# Side-chain changes at the interface of a minibinder and a HicB family protein

Target, a putative RNase H-like HicB family nuclease from bacteria: MRKHKFKVILEQDENDGGYTVTVPALPGCITEGDTIQEALENAQEAIRGYLEALQIQGRPLPEKDIQLFYGEVEVSL

Starting design, an 86-residue minibinder: MSRREYRELLRRALRRVLEVMGERFPALREHLRRVAPGGDYIEAAERFVEESPGLMREYLEDFIRNNPTEDDMPAIHFIARLLARQ

Modelled complex:
């Protein structure tokens, strides 16, 4: 069984608590969770479903993930 | 996005996807008439998967084969996740 790694972005929802998760390499692959652990588990399930849908459609699976970089810039007003 | 924004996106996608499925599959159409007149499409999907997981799996595969749009994918992923938990 091959393992596929995908970067995910978790955004904390300070108003309602918990997190939403997006998957940069897989447009439209979005989910949520009450904790980081649950959000990551739900993301794993969502990614699997995304890849299975591609296979059903006869489309190629992504060969590479997207590179992501974090940066900060300072602005004076 | 916020979880509220995700859930609103999900409800819109589920309405679209489930209504399209109901056009092809009478069992789902009848379920939607009972549960979703003004109701919650997230709950409607959850109940149908709980009651008839084999049918929902069949309907989802049929929907996917008809080339869903990117806007449909949140609903597809949600239903697939519900089915995986069965």
């Amino acid at each position: 069984m091959r393992k596929h790694k995908f970067k995910v972005i978790l955004e904390q929802d300070e108003n309602d608590g918990g997190y939403t998760v997006t998957v940069p390499a897989l447009p439209g692959c979005i989910t949520e969770g009450d904790t980081i652990q649950e959000a990551l588990e739900n993301a794993q399930e969502a990614i699997r479903g995304y890849l299975e849908a591609l296979q059903i459609q006869g489309r190629p699976l992504p060969e590479k993930d997207i590179q992501l970089f974090y940066g900060e810039v300072e602005v004076s007003l | 996005m916020s979880r509220r924004e995700y859930r609103e996106l999900l409800r819109r996608a589920l309405r679209r996807v489930l209504e399209v499925m109901g056009e092809r599959f009478p069992a789902l159409r009848e379920h939607l008439r009972r549960v979703a007149p003004g109701g919650d499409y997230i709950e409607a999907a959850e109940r149908f998967v709980e009651e008839s997981p084999g049918l929902m799996r069949e309907y989802l595969e049929d929907f996917i084969r008809n080339n869903p749009t990117e806007d449909d994918m949140p609903a597809i992923h949600f239903i697939a996740r519900l089915l995986a938990r069965q």

The site spans a strand face and a helix of the target. On the strands, T20, I30 and T31 lie among the acidic E11, D13, E32 and D34, and meet the binder's N-terminus and helix 1. The target helix, from N42 to Q57, and the loop residues P27 and G28 meet binder helices 4 and 5. All structures and changes in binding are computational predictions, unconfirmed by measurement.

## The acidic strand face

Step 1 makes R3→K in binder helix 1. The arginine forms salt bridges with target E32 and D34 and lies against D13, G18, Y19 and T20. After the change, the binder is predicted to lose affinity relative to the starting design. Lysine keeps the D34 bridge but gives up E32, Y19 and T20, which suggests that the broad guanidinium group matters as well as the charge.

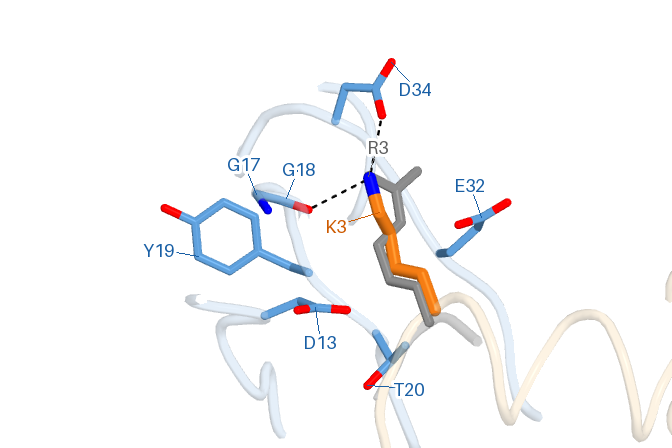
R3→K near target D13, E32 and D34, with the old side chain in gray, the new one in orange and target residues in blue. These views use one predicted model apiece and draw its polar contacts as dashes; the discussion ignores those that don't recur across predictions.

Step 2 builds Y6→K from the starting design, replacing a helix 1 ring that rests on target I30, T31 and E32. The variant is predicted to be a far weaker binder. No reliable pose emerges, so its contacts are unknown, but a flexible, charged chain probably covers this surface poorly.

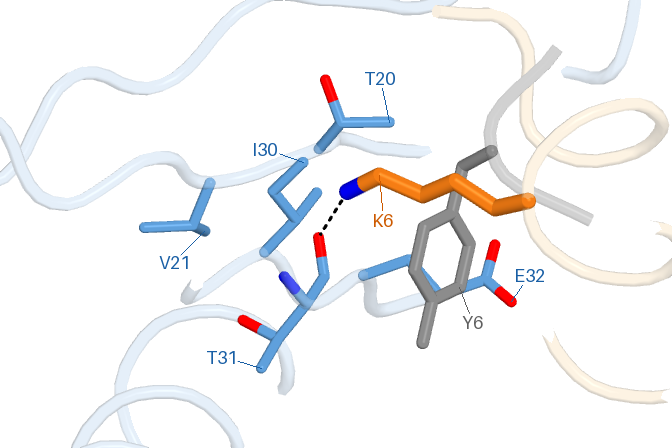
Y6→K, with target I30, T31 and E32.

Step 3 makes P68→A in the loop between binder helices 4 and 5, where the proline only grazes target Q57. Predicted binding after the change is greatly improved, and A68 is carried forward. Alanine is just as marginal a contact, although binder H77 now reaches target A46. The contacts do not explain so large a gain; removing the proline's backbone constraint may let the neighboring helices settle better.

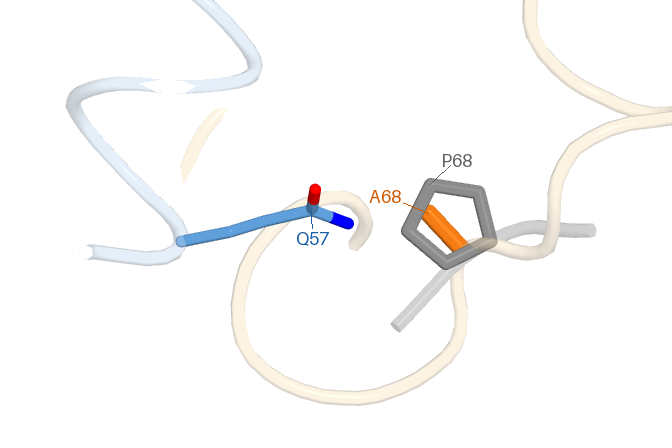
P68→A, with target Q57.

## The target helix from Y50 to Q57

Step 4 makes I64→Y in binder helix 4, where isoleucine sits against target A53 and I56. In the modelled complex, the variant binds far less favorably than the best design so far. Tyrosine contacts A53 and Q57 and keeps the backbone hydrogen bond to Q57, but both it and binder R65 lose target I56. The ring is probably too bulky for this close approach between helices.

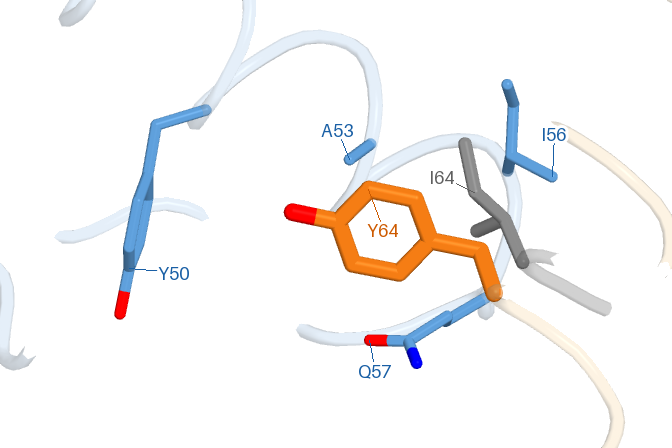
I64→Y, with target A53, I56 and Q57.

Step 5 makes M73→Y in binder helix 5, where methionine touches target G28 and Y50. The change does essentially nothing to predicted binding, and M73 stays. Tyrosine keeps both contacts, adds target C29 and G49, and hydrogen bonds to the backbone of A46 and Y50. The cost of accommodating the ring and its hydroxyl may offset these additions.

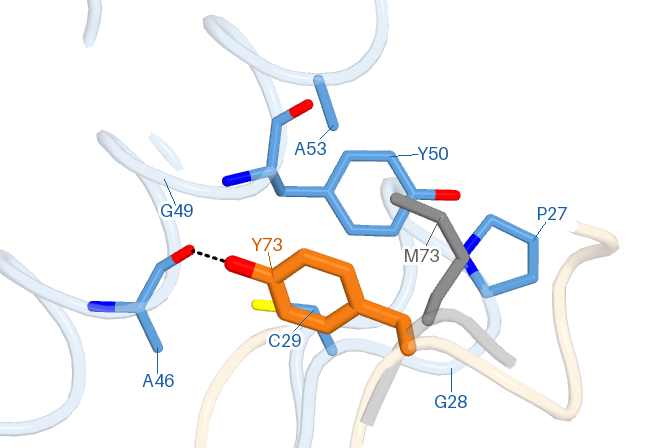
M73→Y, with target G28, C29, A46, G49 and Y50.

Step 6, M73→R, puts a charge at the same contact with target G28 and Y50. Predicted binding deteriorates. Arginine hydrogen bonds to Y50 but leaves G28 and comes close to target R59, while binder E70 trades its contact with target P27 for a salt bridge to R59. Repulsion between the arginines and a poorer nonpolar fit plausibly outweigh the new bonds.

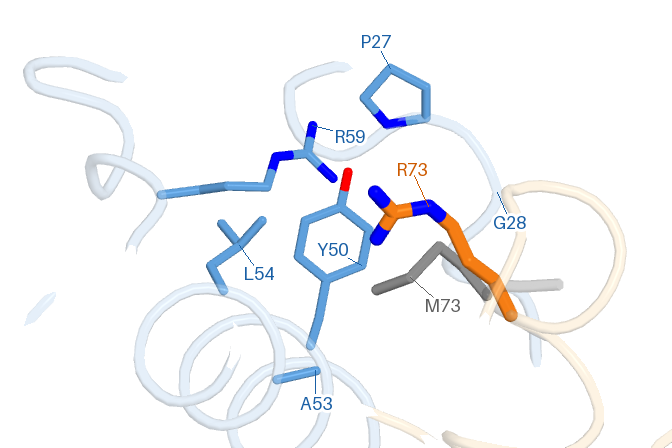
M73→R, with target G28, Y50 and R59.

## The surfaces around target I30, Y50 and E32

Step 7 makes Y6→F, removing the hydroxyl from the binder ring that covers target I30, T31 and E32. After the change, the binder is expected to gain affinity over the best design so far, and F6 is carried forward with A68. Phenylalanine covers the same residues, and binder H77 gains a contact with target E45. The ring appears to supply the useful packing, while the hydroxyl may cost more to desolvate than it returns.

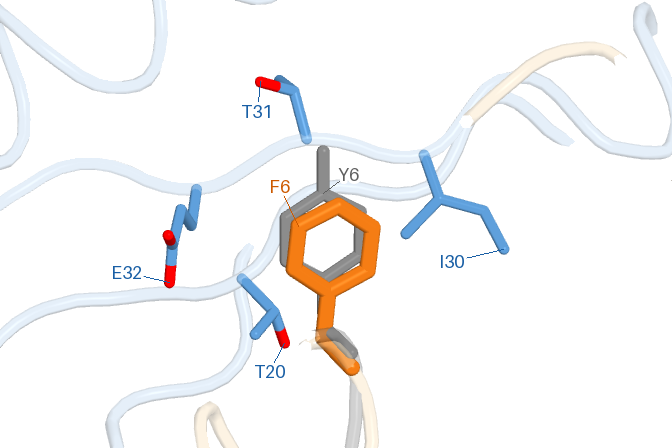
Y6→F, with target T20, I30, T31 and E32.

Step 8 builds M73→Y into this updated design, in which the methionine lies against target Y50 and A53. The variant is predicted to be neither stronger nor weaker, so M73 stays. Tyrosine keeps both contacts and hydrogen bonds to target Q57; binder I64 gains packing against Q57 as binder A68 loses its backbone hydrogen bond to it. The exchanges appear to cancel.

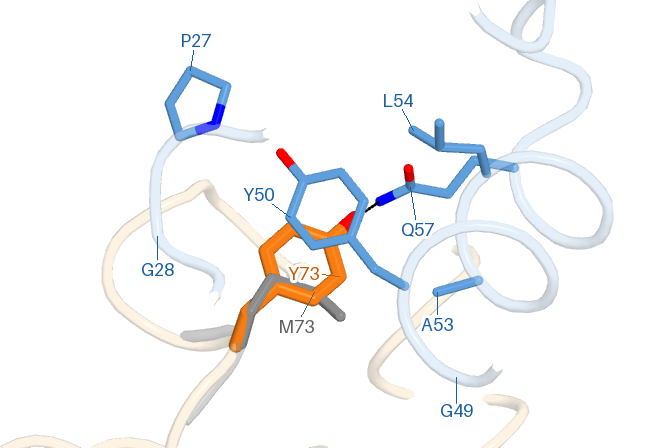
M73→Y, with target Y50, A53 and Q57.

Step 9 makes R3→N, shortening the binder side chain that bridges target E32 and D34 and bonds to the backbone of G17 and G33. Computed binding is reduced. Asparagine touches target G18 and hydrogen bonds to E32 and the Y19 backbone, but forms no salt bridge. A short, neutral amide seems a poor substitute in this acidic patch.

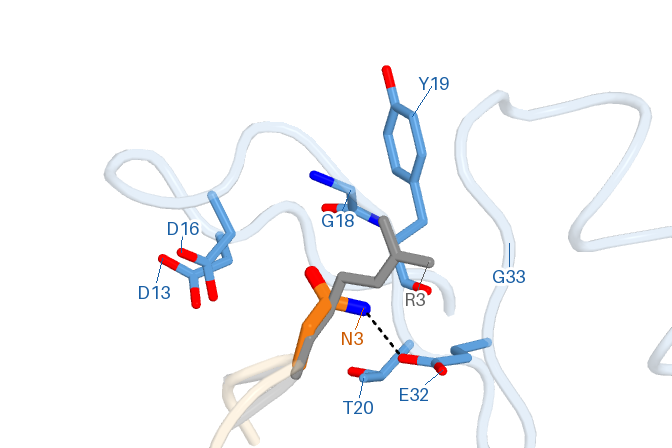
R3→N, with target D13, G18, Y19 and E32.

## The target helix from E45 to Q57

Step 10 makes I64→Y, now alongside F6, with the isoleucine still against target A53 and I56. In the modelled complex, the variant binds far less favorably than the best design so far. This time tyrosine keeps the isoleucine's contacts, and binder H77 gains a hydrogen bond to the backbone of target A46. The contacts do not account for the loss, though its recurrence suggests a mismatch in shape.

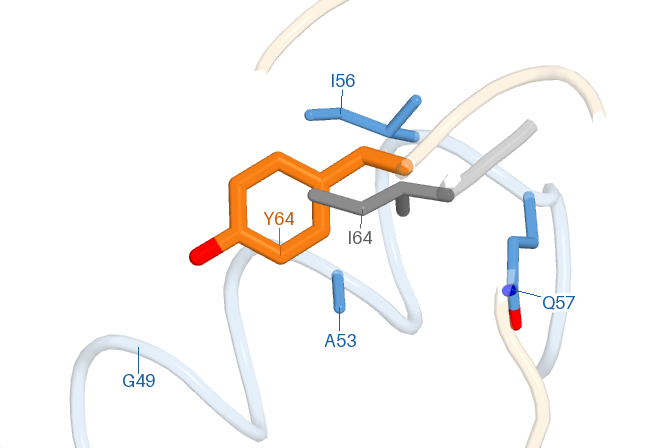
I64→Y, with target G49, A53, I56 and Q57.

Step 11 makes M73→Q at the binder's contact with target Y50 and A53. The predicted effect is to reduce binding. Glutamine retains only Y50. Since it is about as long as methionine, its polar end is the likely liability on this nonpolar surface.

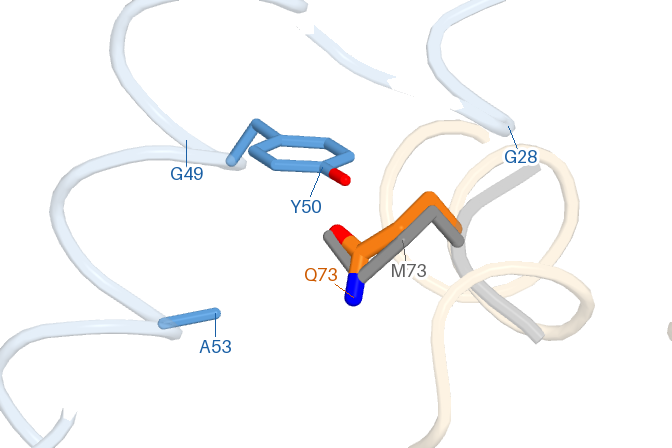
M73→Q, with target Y50 and A53.

Step 12 makes H77→F in binder helix 5, where histidine rests on target E45 and A46 and hydrogen bonds to E45. Predicted binding deteriorates. Phenylalanine touches the same residues without the hydrogen bond, and binder R81 loses its packing against E45. The larger ring may crowd the site while offering no polar interaction in return.

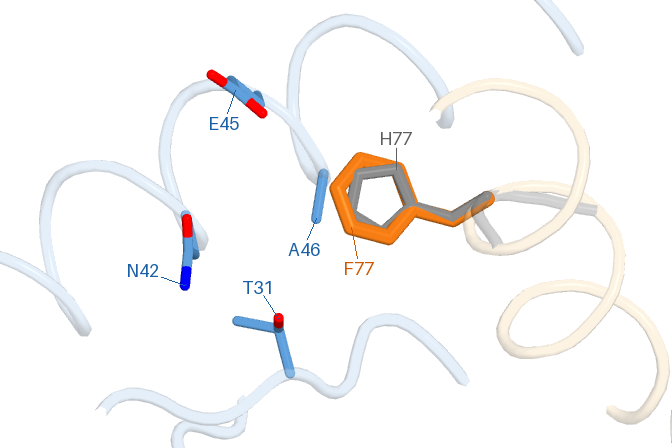
H77→F, with target E45 and A46.

Step 13, M73→S, removes most of the binder side chain that reaches target Y50 and A53. After the change, the binder is predicted to show a large loss in affinity. Serine touches only target G28, and the pose shifts. Some contacts form elsewhere, but binder M1 loses its hold on target E11 and T20. A long side chain at position 73 may therefore help seat the whole binder.

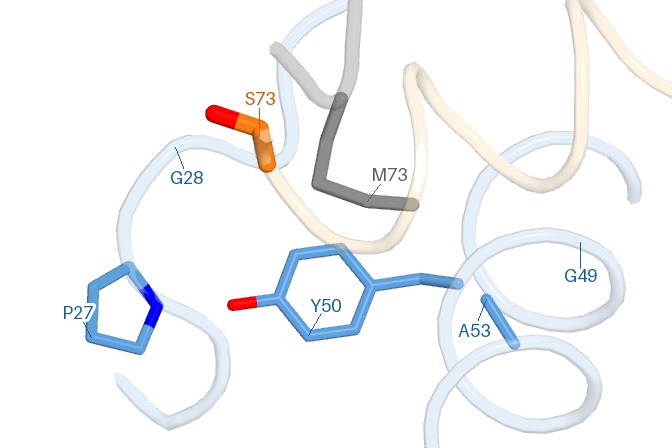
M73→S, with target G28, Y50 and A53.

## The binder's N-terminus and helix 5

Step 14 builds M1→S from the best design so far. The terminal methionine lies on target T20 and I30 and makes backbone hydrogen bonds to E11 and T20. The variant is predicted to be the weaker binder. Serine bonds instead to target D13 and D16, and binder R4 gains a salt bridge with D16. These polar contacts apparently do not replace the original anchoring on the strands.

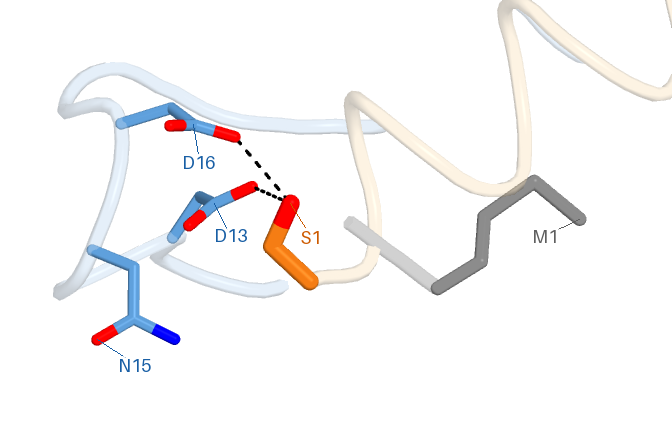
M1→S, with the old binder laid onto the new pose, near target D13, N15 and D16.

Step 15 makes H77→K, replacing the binder ring beside target E45 and A46. Predicted binding is greatly reduced. The complex cannot be modelled with confidence, so no new contacts can be assigned. Although E45 offers an opposite charge, a long, charged chain may be poorly tolerated against A46.

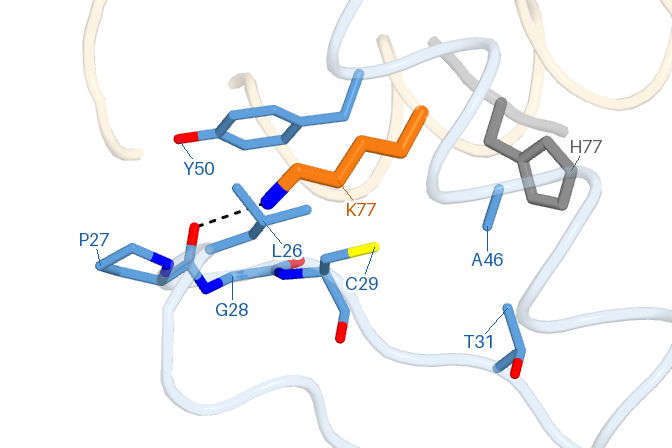
H77→K, with target G28, T31, A46 and Y50.

Step 16 makes M73→I, keeping a nonpolar binder residue at the contact with target Y50 and A53. In the modelled complex, the variant binds far less favorably. Isoleucine touches target G28 and Y50 but not A53, and binder M1 loses its packing on target T20. Hydrophobicity alone seems insufficient, as the shorter, β-branched chain probably lacks the necessary reach.

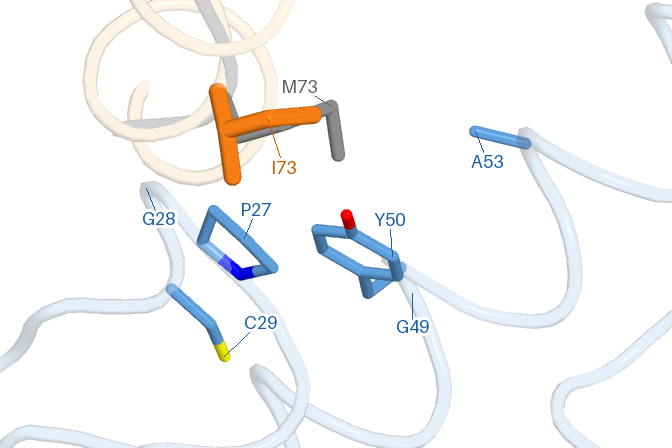
M73→I, with target G28, Y50 and A53.

## The nonpolar contacts at target I30, A46 and I56

Step 17 makes F6→S, removing the binder ring from target I30, T31 and E32. The predicted effect is to reduce binding sharply. Serine only brushes target T20 and I30. Despite new contacts elsewhere, binder M1, M73 and H77 each lose packing, which suggests that the ring supports the fit well beyond its own patch.

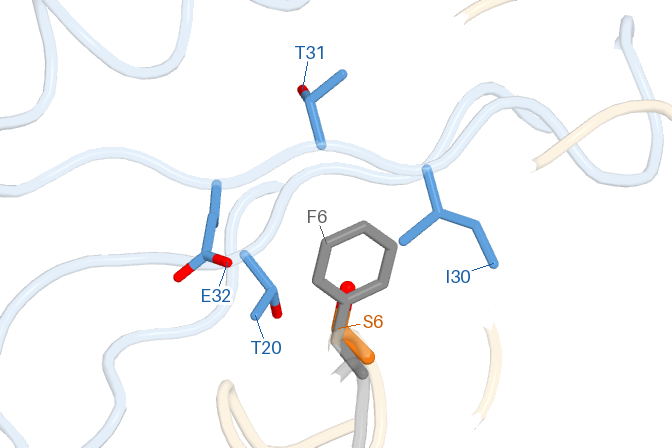
F6→S, with target T20, I30, T31 and E32.

Step 18 makes H77→V, replacing the binder histidine that touches target A46 and hydrogen bonds to E45. Predicted binding improves over the best design so far, and V77 is carried forward. Valine leaves E45 and sits against target A46 and Y50. Binder E61 and I64 gain packing on target I56 and Q57 respectively, M73 moves from target A53 to G28, and binder M1 and A68 give up contacts with target I30 and Q57. A compact, nonpolar side chain probably fits here well enough to outweigh the lost hydrogen bonds.

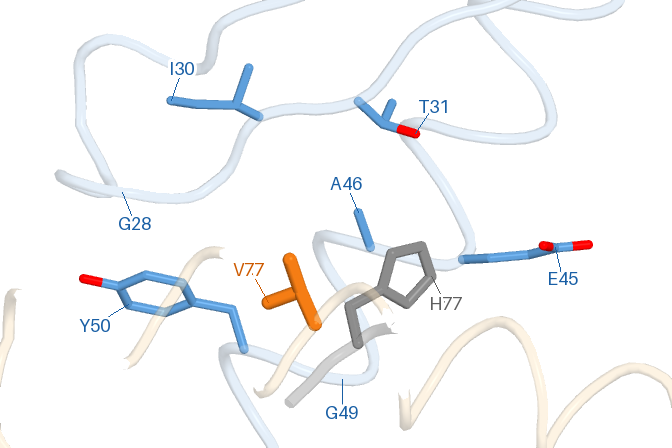
H77→V, with target E45, A46 and Y50.

Step 19 makes E61→D in binder helix 4, where glutamate leans on target I56. After the change, predicted affinity is on a par with the best design so far, and E61 stays. The shorter aspartate scarcely reaches I56, so this contact probably contributes little.

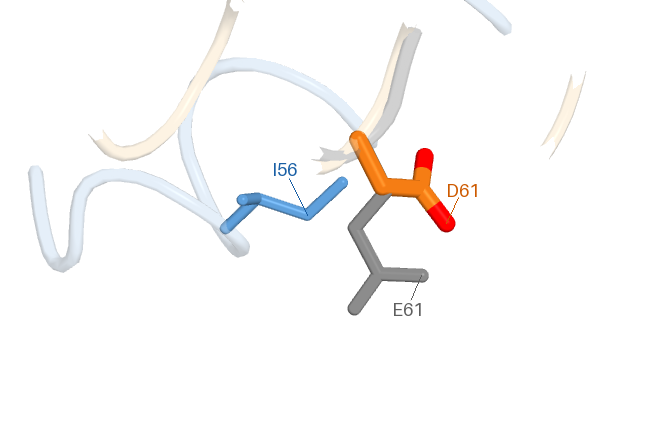
E61→D, with target I56.

## The whole interface

The best design overall comes from step 18. It carries Y6→F, P68→A and H77→V, has a confidently modelled interface, and is predicted to bind far better than the starting design.

Final design: MSRREFRELLRRALRRVLEVMGERFPALREHLRRVAPGGDYIEAAERFVEESPGLMREYLEDFIRNNATEDDMPAIVFIARLLARQ

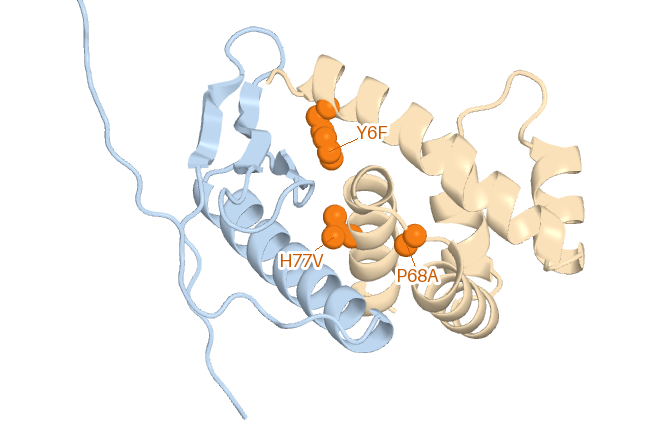
The final complex, with the target in pale blue, the binder in pale orange and the side chains changed by Y6→F, P68→A and H77→V as orange spheres.

On the strand face, the predictions favor arginine at binder position 3, spanning target E32 and D34, over lysine or asparagine. At position 6 they favor an aromatic ring on target I30, T31 and E32, with phenylalanine ahead of tyrosine and lysine and serine strongly disfavored. Methionine is preferred to serine at position 1, beside target T20. Binder R7 also pairs with target E32, and binder R81 and R85 with target E45, but no variant tests their contribution.

Along the target helix, the predictions favor largely nonpolar side chains of the appropriate shape. Binder position 64 suits isoleucine against target A53 and I56, and tyrosine is best avoided there. Position 73 needs reach and nonpolar surface against target Y50, which methionine or tyrosine provides; arginine, glutamine and especially serine or isoleucine fare worse. Position 77 suits a compact valine against target A46 and Y50 better than histidine, phenylalanine or, above all, lysine. In the loop joining binder helices 4 and 5, alanine is strongly favored over proline at position 68, even though it makes little contact with the target.